# Variants of a nanobody against MESH1

The starting design is a 123-residue nanobody (VHH) modelled against helices and neighbouring loops of guanosine-3',5'-bis(diphosphate) 3'-pyrophosphohydrolase MESH1. All structures here, and all gains, losses and ties, are computational estimates rather than measurements.

Target sequence: MGSEAAQLLEAADFAAHKHRQQRRKDPEGTPYINHPIGVARILTHEAGITDIVVLQAALLHDTVEDTDTTLDEVELHFGAQVRRLVEEVTDDKTLPKLERKRQQVEQAPHSSPGAKLVKLADKLYNLRDLNRCTPTVFSTLSSKLLHDIRQSS

Starting nanobody: QVQLQESGGGLVQPGGSLRLSCAASGFTIGDYLVGWVRQAPGEGREWVSAILEERGSLYYADSVKGRFTIARDNVKNTLYLLMDSLKSDDTAVYYCARVAKSKSSPTANEYYWGQGTQVTVSS

The two are predicted to dock like this:
Amino acid sequence: MGSEAAQLLEAADFAAHKHRQQRRKDPEGTPYINHPIGVARILTHEAGITDIVVLQAALLHDTVEDTDTTLDEVELHFGAQVRRLVEEVTDDKTLPKLERKRQQVEQAPHSSPGAKLVKLADKLYNLRDLNRCTPTVFSTLSSKLLHDIRQSS
Amino acid sequence: QVQLQESGGGLVQPGGSLRLSCAASGFTIGDYLVGWVRQAPGEGREWVSAILEERGSLYYADSVKGRFTIARDNVKNTLYLLMDSLKSDDTAVYYCARVAKSKSSPTANEYYWGQGTQVTVSS
């Protein structure tokens, strides 16, 4: 079926399979699939995003970066628009960490609106998962990130 | 090393059928994204059909859905494309392709191609 519900399930199923052996770095070893689902859920439930292309990109955003998934595979499954967003949000891990951060800063002004939404939701999810910040600083940054997501929609 | 050898192309009348074969060596065909790409004169290459993942998800371009069937024989390490109801627009060189991630960048691909087989649908 071509319904939006079916499109979401297709992307979630694909991501769950690709991440099946991957775990978060928490002490409990949480299945990695919880992360892309959580990122997509921030977009739908907290920012009111309904764009299926953006939501599929959120579900898929770590598949190329973290698994053997290629961008051609993403395009053939989900179309050129989803491929483009996933490409925009994928880091090149063959570069040193400092170089990766520098490229992100240089490329940020040129990101598409959908890619910006996915990146912001990803940062918000990871910030909430992090327990080392003070409550006041963490709360303020989380509130600003959610505000920015809502304004970018 | 990695080799892909296409065969089965030829001249056929509109409405006719052909079966393309791609013998793979140097790798296990079931472990990779493999498929068929075509290039018509004066145009870029386009994916026609592919087997996308180990669970057997299939891709078909809209222009060939319902007419073409992709199949894989893991024992013979061979990929097939059964083409039915051929049209003049299907005239192209057909390539068997394997895609993997580039070792230098996760957003770049490494492509392995065969020599191609000509399909001509003449009216």
């Amino acid at each position: 079926m071509g319904s939006e519900a079916a499109q979401l399930l297709e992307a979630a199923d694909f991501a769950a399979h690709k991440h099946r052996q991957q775990r978060r770095k928490d002490p409990e070893g949480t299945p990695y699939i919880n992360h892309p689902i959580g990122v997509a859920r921030i977009l739908t439930h907290e920012a009111g995003i309904t764009d299926i292309v953006v939501l599929q990109a959120a579900l898929l955003h770590d598949t190329v970066e973290d698994t053997d998934t290629t961008l051609d595979e993403v395009e053939l499954h989900f179309g050129a628009q989803v491929r483009r967003l996933v490409e925009e949000v994928t880091d090149d891990k063959t570069l040193p960490k400092l170089e990766r951060k520098r490229q992100q800063v240089e490329q940020a002004p040129h990101s598409s609106p959908g890619a910006k939404l996915v990146k912001l939701a990803d940062k918000l999810y990871n910030l909430r998962d992090l327990n080392r910040c003070t409550p006041t600083v963490f709360s303020t940054l989380s509130s600003k990130l959610l505000h920015d997501i809502r304004q970018s929609s | 090393q990695v080799q892909l050898q296409e065969s089965g192309g030829g001249l056929v009348q509109p409405g006719g059928s052909l079966r393309l074969s791609c013998a793979a060596s140097g790798f296990t065909i079931g472990d990779y994204l493999v498929g068929w790409v075509r290039q018509a004169p004066g145009e870029g290459r386009e994916w026609v059909s592919a087997i996308l993942e180990e669970r057997g998800s299939l891709y078909y371009a809209d222009s060939v859905k319902g007419r073409f069937t992709i199949a894989r024989d893991n024992v013979k390490n061979t990929l097939y494309l059964l083409m039915d109801s051929l049209k003049s627009d299907d005239t192209a060189v057909y390539y068997c392709a394997r895609v993997a991630k580039s070792k230098s960048s996760p957003t770049a691909n490494e492509y392995y191609w065969g020599q191609g087989t000509q399909v001509t649908v003449s009216s």

Numbering runs sequentially along each chain, without an antibody scheme. The binder's CDR2 reaches target D13, H17 and R20, while binder L33, W47, L52 and Y59 cover the helix carrying target E73, L76 and H77. CDR3 lies across target L71 and D72 and the loops at target residues 64–70 and 90–94.

Round 1. What L52F, R55K, S57N and S105H do together is reduce predicted binding. In the starting design, binder L52 rests against target L76 and H77, and binder R55 forms a salt bridge with target D13, while the two serines only graze the surface. The variant cannot be placed reliably, and no single replacement can be blamed. The starting design remains the incumbent, the best so far.

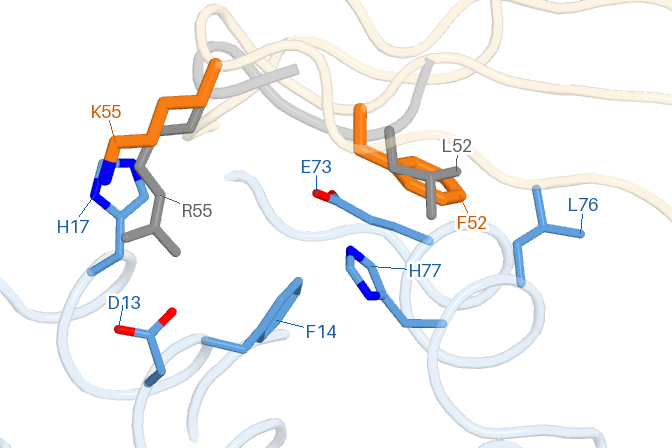
L52F and R55K, with the variant laid onto the earlier pose, showing old side chains in gray, new ones in orange and target D13, H17, L76 and H77 in blue. Here and below, any dashes link polar atoms that lie close in one sampled model; a bond that most other predictions lack is treated as absent in the text.

Round 2. With E54D in place, predicted binding stays about level. Binder E54 hydrogen-bonds to target H17 and pairs with target R20. The shorter aspartate loses that salt bridge and sits near the like charge of target E73, but meets target F14 and makes backbone hydrogen bonds to H17 and E73. Gains and losses plausibly cancel, and the incumbent keeps E54.

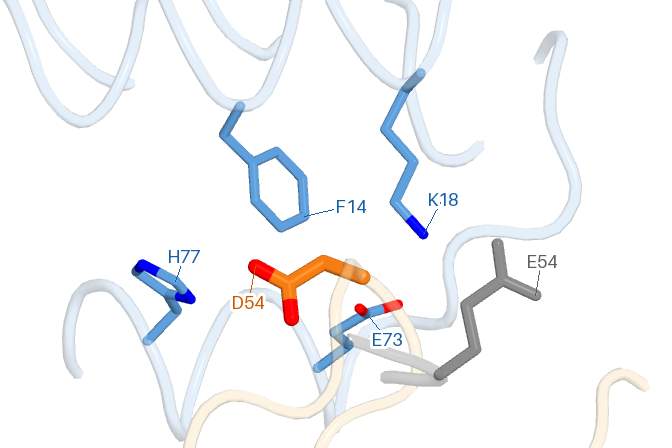
E54D near target F14, K18, E73 and H77, with the old binder laid onto the new pose.

Round 3. For this binder, E53P is predicted to help binding. The CDR2 glutamate only brushes the target, whereas proline packs against target E73. Binder L33 also gains contact with target L76, and binder L52 with target E73. Proline may help by stiffening the loop and removing a negative charge beside an acidic surface. This variant becomes the incumbent.

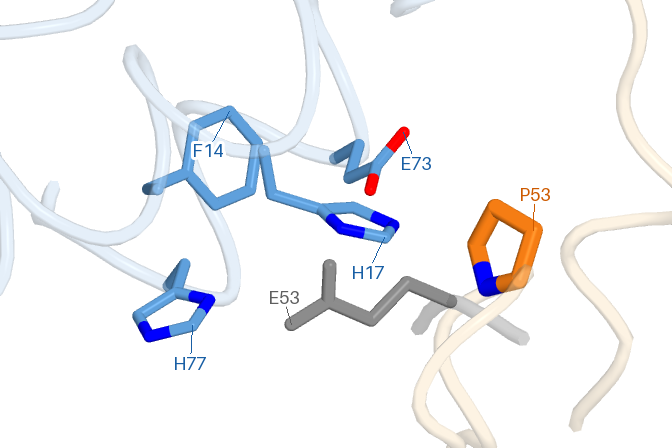
E53P beside target F14, H17, E73 and H77.

Round 4. What N109S does, basically, is boost predicted binding. Asparagine and serine both hydrogen-bond from CDR3 to target D72. Elsewhere, binder K101 trades its packing on target T69 and T70 for a hydrogen bond to the T69 backbone. The smaller side chain may let the loop settle more comfortably, though the contacts give no clear explanation. S109 joins P53 in the incumbent.

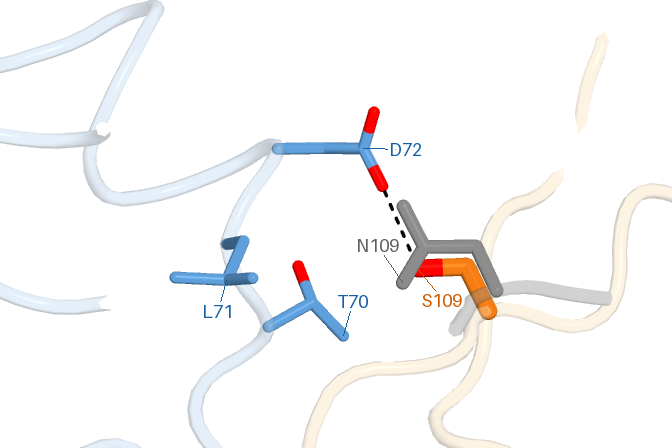
N109S beside target T70, L71 and D72.

Round 5. With P53L, E54D, T107A and S109D in place, predicted binding falls sharply. The binder shifts, and its new CDR2 residues still touch the target, but CDR3 fares differently. Binder A107 lacks the threonine's packing on target L71 and T90, and binder D109 loses the hydrogen bond to target D72. Repulsion between those aspartates may contribute, but the four effects cannot be separated. None is kept.

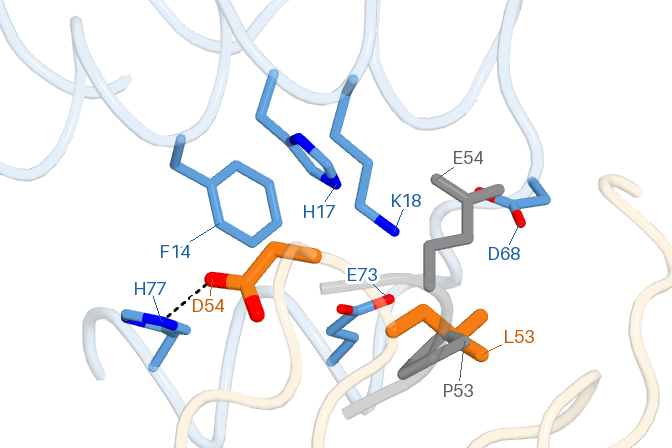
E54D and P53L near target F14, H17, D68 and E73, with the old binder laid onto the new pose.

Round 6. For this binder, Y111H greatly hinders modelled binding. The CDR3 tyrosine both lies against target D72 and hydrogen-bonds to it. The variant has no dependable pose to inspect, but histidine is shorter and probably cannot put a donor where the tyrosine hydroxyl sits. The incumbent keeps Y111.

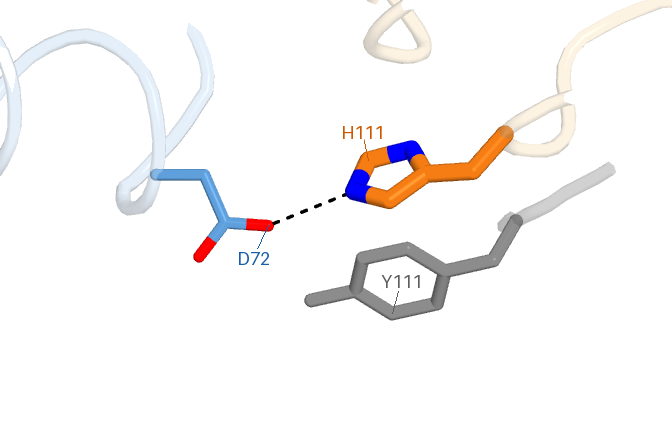
Y111H beside target D72.

Round 7. What A100V does is leave predicted binding much as it was. Either side chain at this CDR3 position only skims target T70, so the added bulk has little to act on. Hydrogen bonds from binder K101 to target T69 and from binder S104 to target T94 drop out at no evident cost. The incumbent is unchanged.

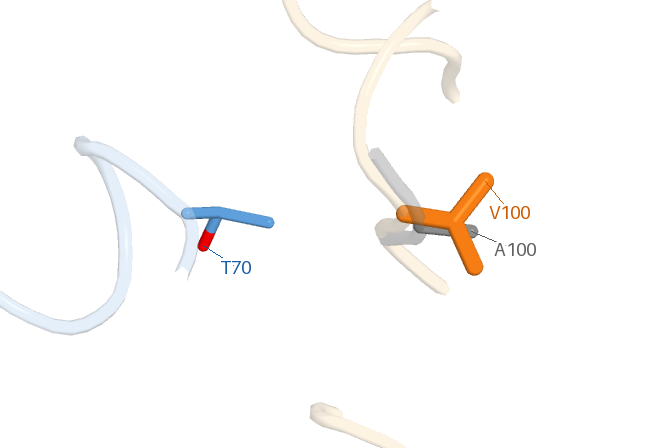
A100V beside target T70.

Round 8. With Y59R in place, computed binding falls. The framework tyrosine rests on target L76. Arginine keeps that contact, adds a salt bridge to target E10, and touches and hydrogen-bonds to target H77, so the contacts alone do not explain the loss. A flexible, charged chain may simply cover the leucine less well than an aromatic ring does. Y59 stays.

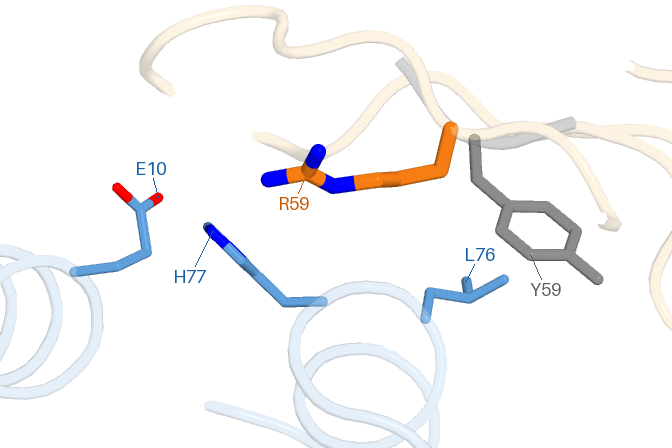
Y59R beside target E10, L76 and H77.

Round 9. For this binder, L52E is expected to hinder binding severely. The CDR2 leucine nestles among target E73, L76 and H77, and the variant yields no trustworthy pose. Glutamate there would probably bury a charge against target L76 and face repulsion from E73. The incumbent keeps its leucine.

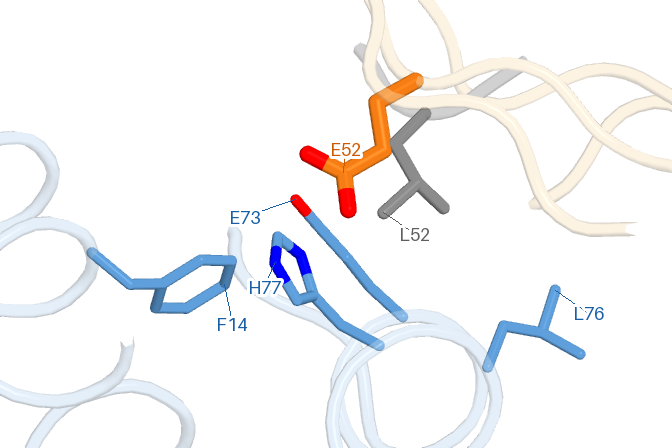
L52E near target F14, E73, L76 and H77, with the variant laid onto the earlier pose.

Round 10. What K101L does is cut predicted binding drastically. Binder K101 reaches from CDR3 to hydrogen-bond with the backbone of target V64, T67 and T69, lying along D68. A lysine's charged tip suits backbone carbonyls in an acidic loop, and leucine offers neither the charge nor a side-chain donor. That is the likely cause, although the variant's placement is uncertain. K101 is retained.

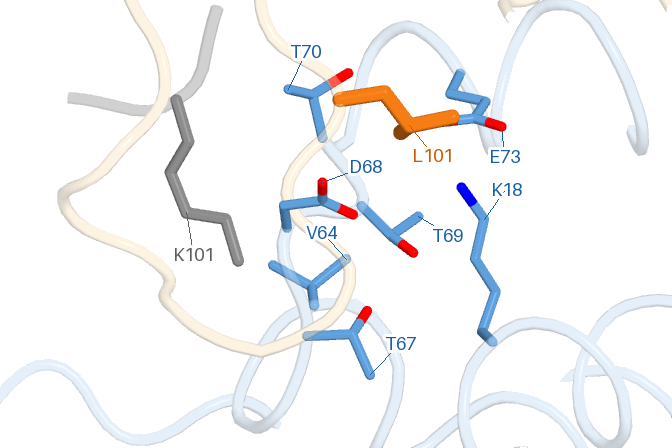
K101L near target V64, T67, D68 and T69, with the variant laid onto the earlier pose.

Round 11. With Y59I in place, predicted binding falls steeply. The tyrosine ring that covers target L76 is gone, and no reliable pose emerges. Taken with round 8, this suggests that hydrophobic character is not enough: a short, branched side chain may lack the reach that tyrosine and arginine share. The incumbent stands.

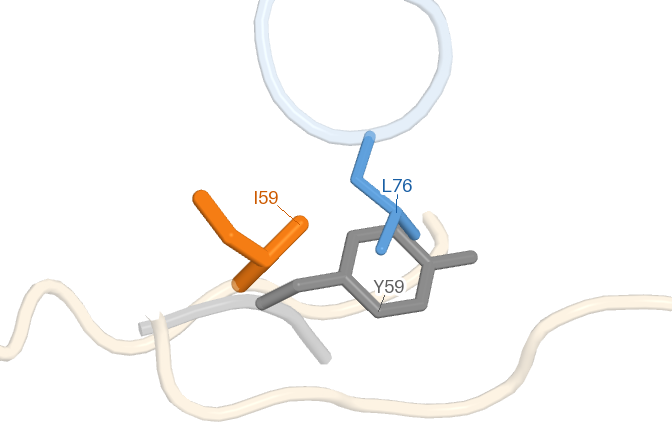
Y59I beside target L76.

Round 12. For this binder, R55Y hinders computed binding. The CDR2 arginine forms a salt bridge with target D13, and both leans on and hydrogen-bonds to target H17. Tyrosine still touches both and hydrogen-bonds to D13, but has no charge to offer it. A new salt bridge between binder E54 and target K18 apparently does not make up the difference. R55 stays.

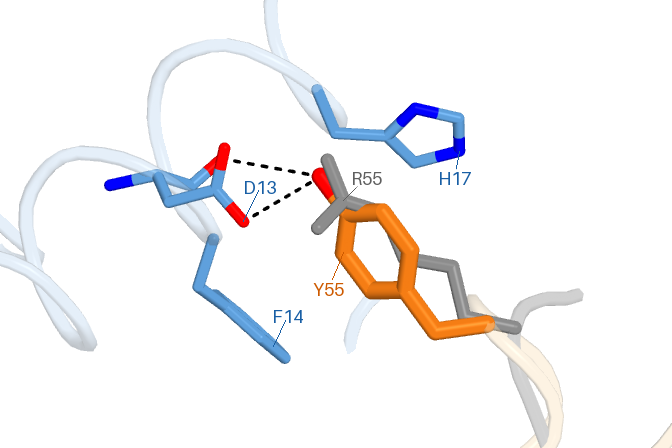
R55Y beside target D13, F14 and H17.

Round 13. What T107D does is reduce predicted binding by a wide margin. The CDR3 threonine sits against target L71 and T90, whereas the variant cannot be positioned with confidence. Aspartate lacks threonine's methyl group and would bring a negative charge near target E87 and D92, so lost packing and repulsion are both plausible. The replacement is dropped.

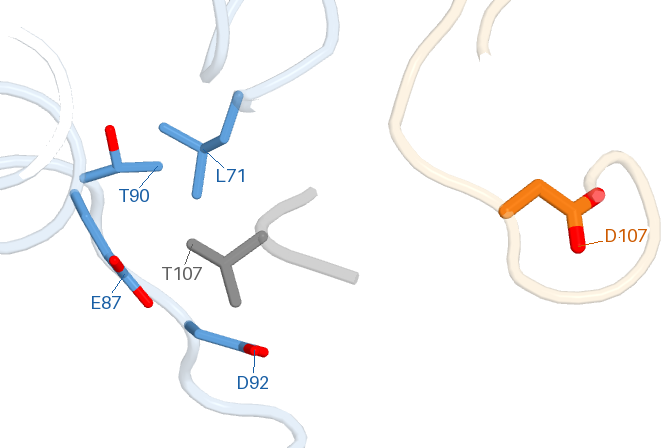
T107D near target L71, E87, T90 and D92, with the variant laid onto the earlier pose.

Round 14. With E54Y, A100N, S104K and P106Q in place, predicted binding rises greatly. Binder position 54 gives up its salt bridge to target R20 and hydrogen bond to H17, but sheds a like charge near target D68. Its new ring packs among target D13, F14, H17 and H77, and the residue hydrogen-bonds to D13 and, through the backbone, to E73. Binder Q106 exchanges proline's packing on target T90 and D92 for hydrogen bonds to the backbone of target E65 and K93, and also rests on K93. Binder N100 stays peripheral, and binder K104 keeps the backbone bond to target T94. Contacts change most at positions 54 and 106, but neither replacement is tested alone. All four enter the incumbent.

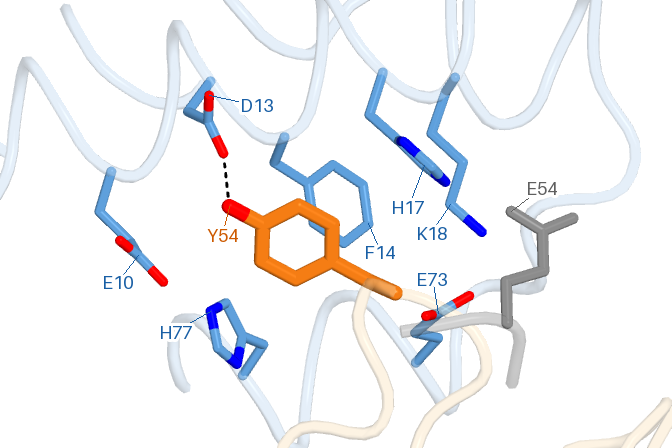
E54Y near target D13, F14, H17, E73 and H77, with the old binder laid onto the new pose.

Round 15. For this binder, N100L is roughly binding-neutral in the prediction. Leucine, like asparagine, makes only glancing contact with target T70. This agrees with round 7 and suggests that the side chain here contributes little. The incumbent keeps N100.

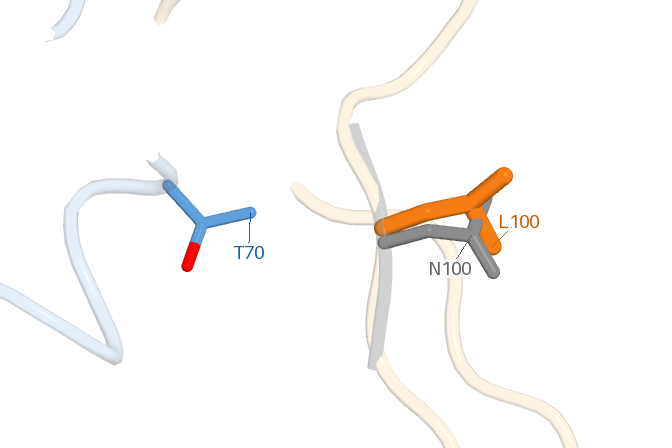
N100L beside target T70.

Round 16. With G30S, Y32K, P53D and Q106P in place, modelled binding falls heavily. The binder moves on the target. In CDR1, S30 remains out of steady contact and K32 gains a salt bridge to target D68, but binder L33 loses target D72 and L76. Binder D53 leaves target E73 for H77, near the like charge of target E10. Binder P106 loses the glutamine's bonds to the target backbone and hardly reaches target D92. Any of these changes may contribute, and none is carried forward.

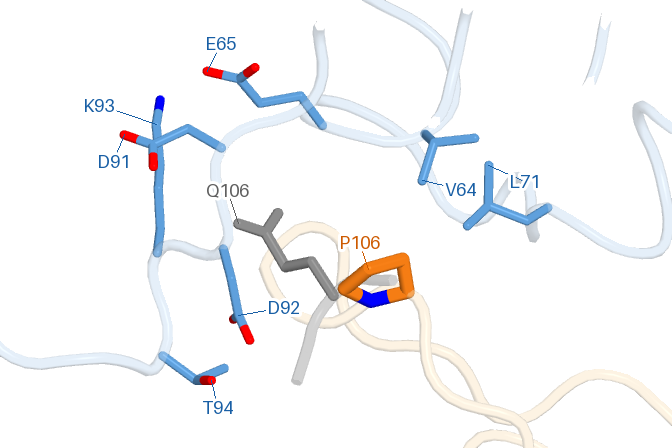
Q106P beside target E65, D92, K93 and T94.

The best design overall is the variant from round 14, which carries E53P, E54Y, A100N, S104K, P106Q and N109S. It is predicted to bind far better than the start, and its interface is modelled with confidence.

Final nanobody: QVQLQESGGGLVQPGGSLRLSCAASGFTIGDYLVGWVRQAPGEGREWVSAILPYRGSLYYADSVKGRFTIARDNVKNTLYLLMDSLKSDDTAVYYCARVNKSKKSQTASEYYWGQGTQVTVSS

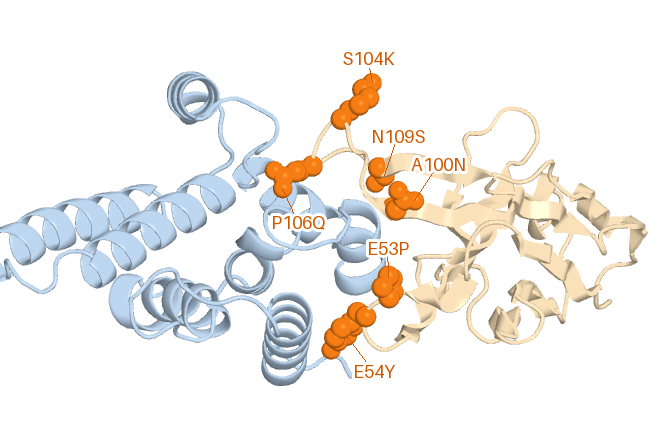
The whole final complex, with the target in pale blue, the binder in pale orange and the side chains that differ from the start as orange spheres.

On the helical face around target E73, L76 and H77, the predictions favor nonpolar cover: leucine at binder position 52, proline at 53 and tyrosine at 59, alongside binder L33 and W47, which are never varied. Toward target D13, F14 and H17, they favor arginine at binder position 55 and, as part of a combined change, tyrosine at 54.

In CDR3, they favor lysine at 101 for the backbone of the target's acidic loop, threonine at 107 against target L71 and T90, and the hydroxyl donors serine at 109 and tyrosine at 111 for target D72. Glutamine at binder position 106 bridges two target loops, though it too is supported only by combined changes. Binder position 100 appears tolerant.

The predictions argue against acidic side chains at binder positions 52 and 107, and less directly at 53 and 109, as expected on a site so rich in carboxylates. They also disfavor the shorter side chains tried in place of binder Y59, K101 and Y111, and a new salt bridge is no reason in itself to give up a contact that already fits.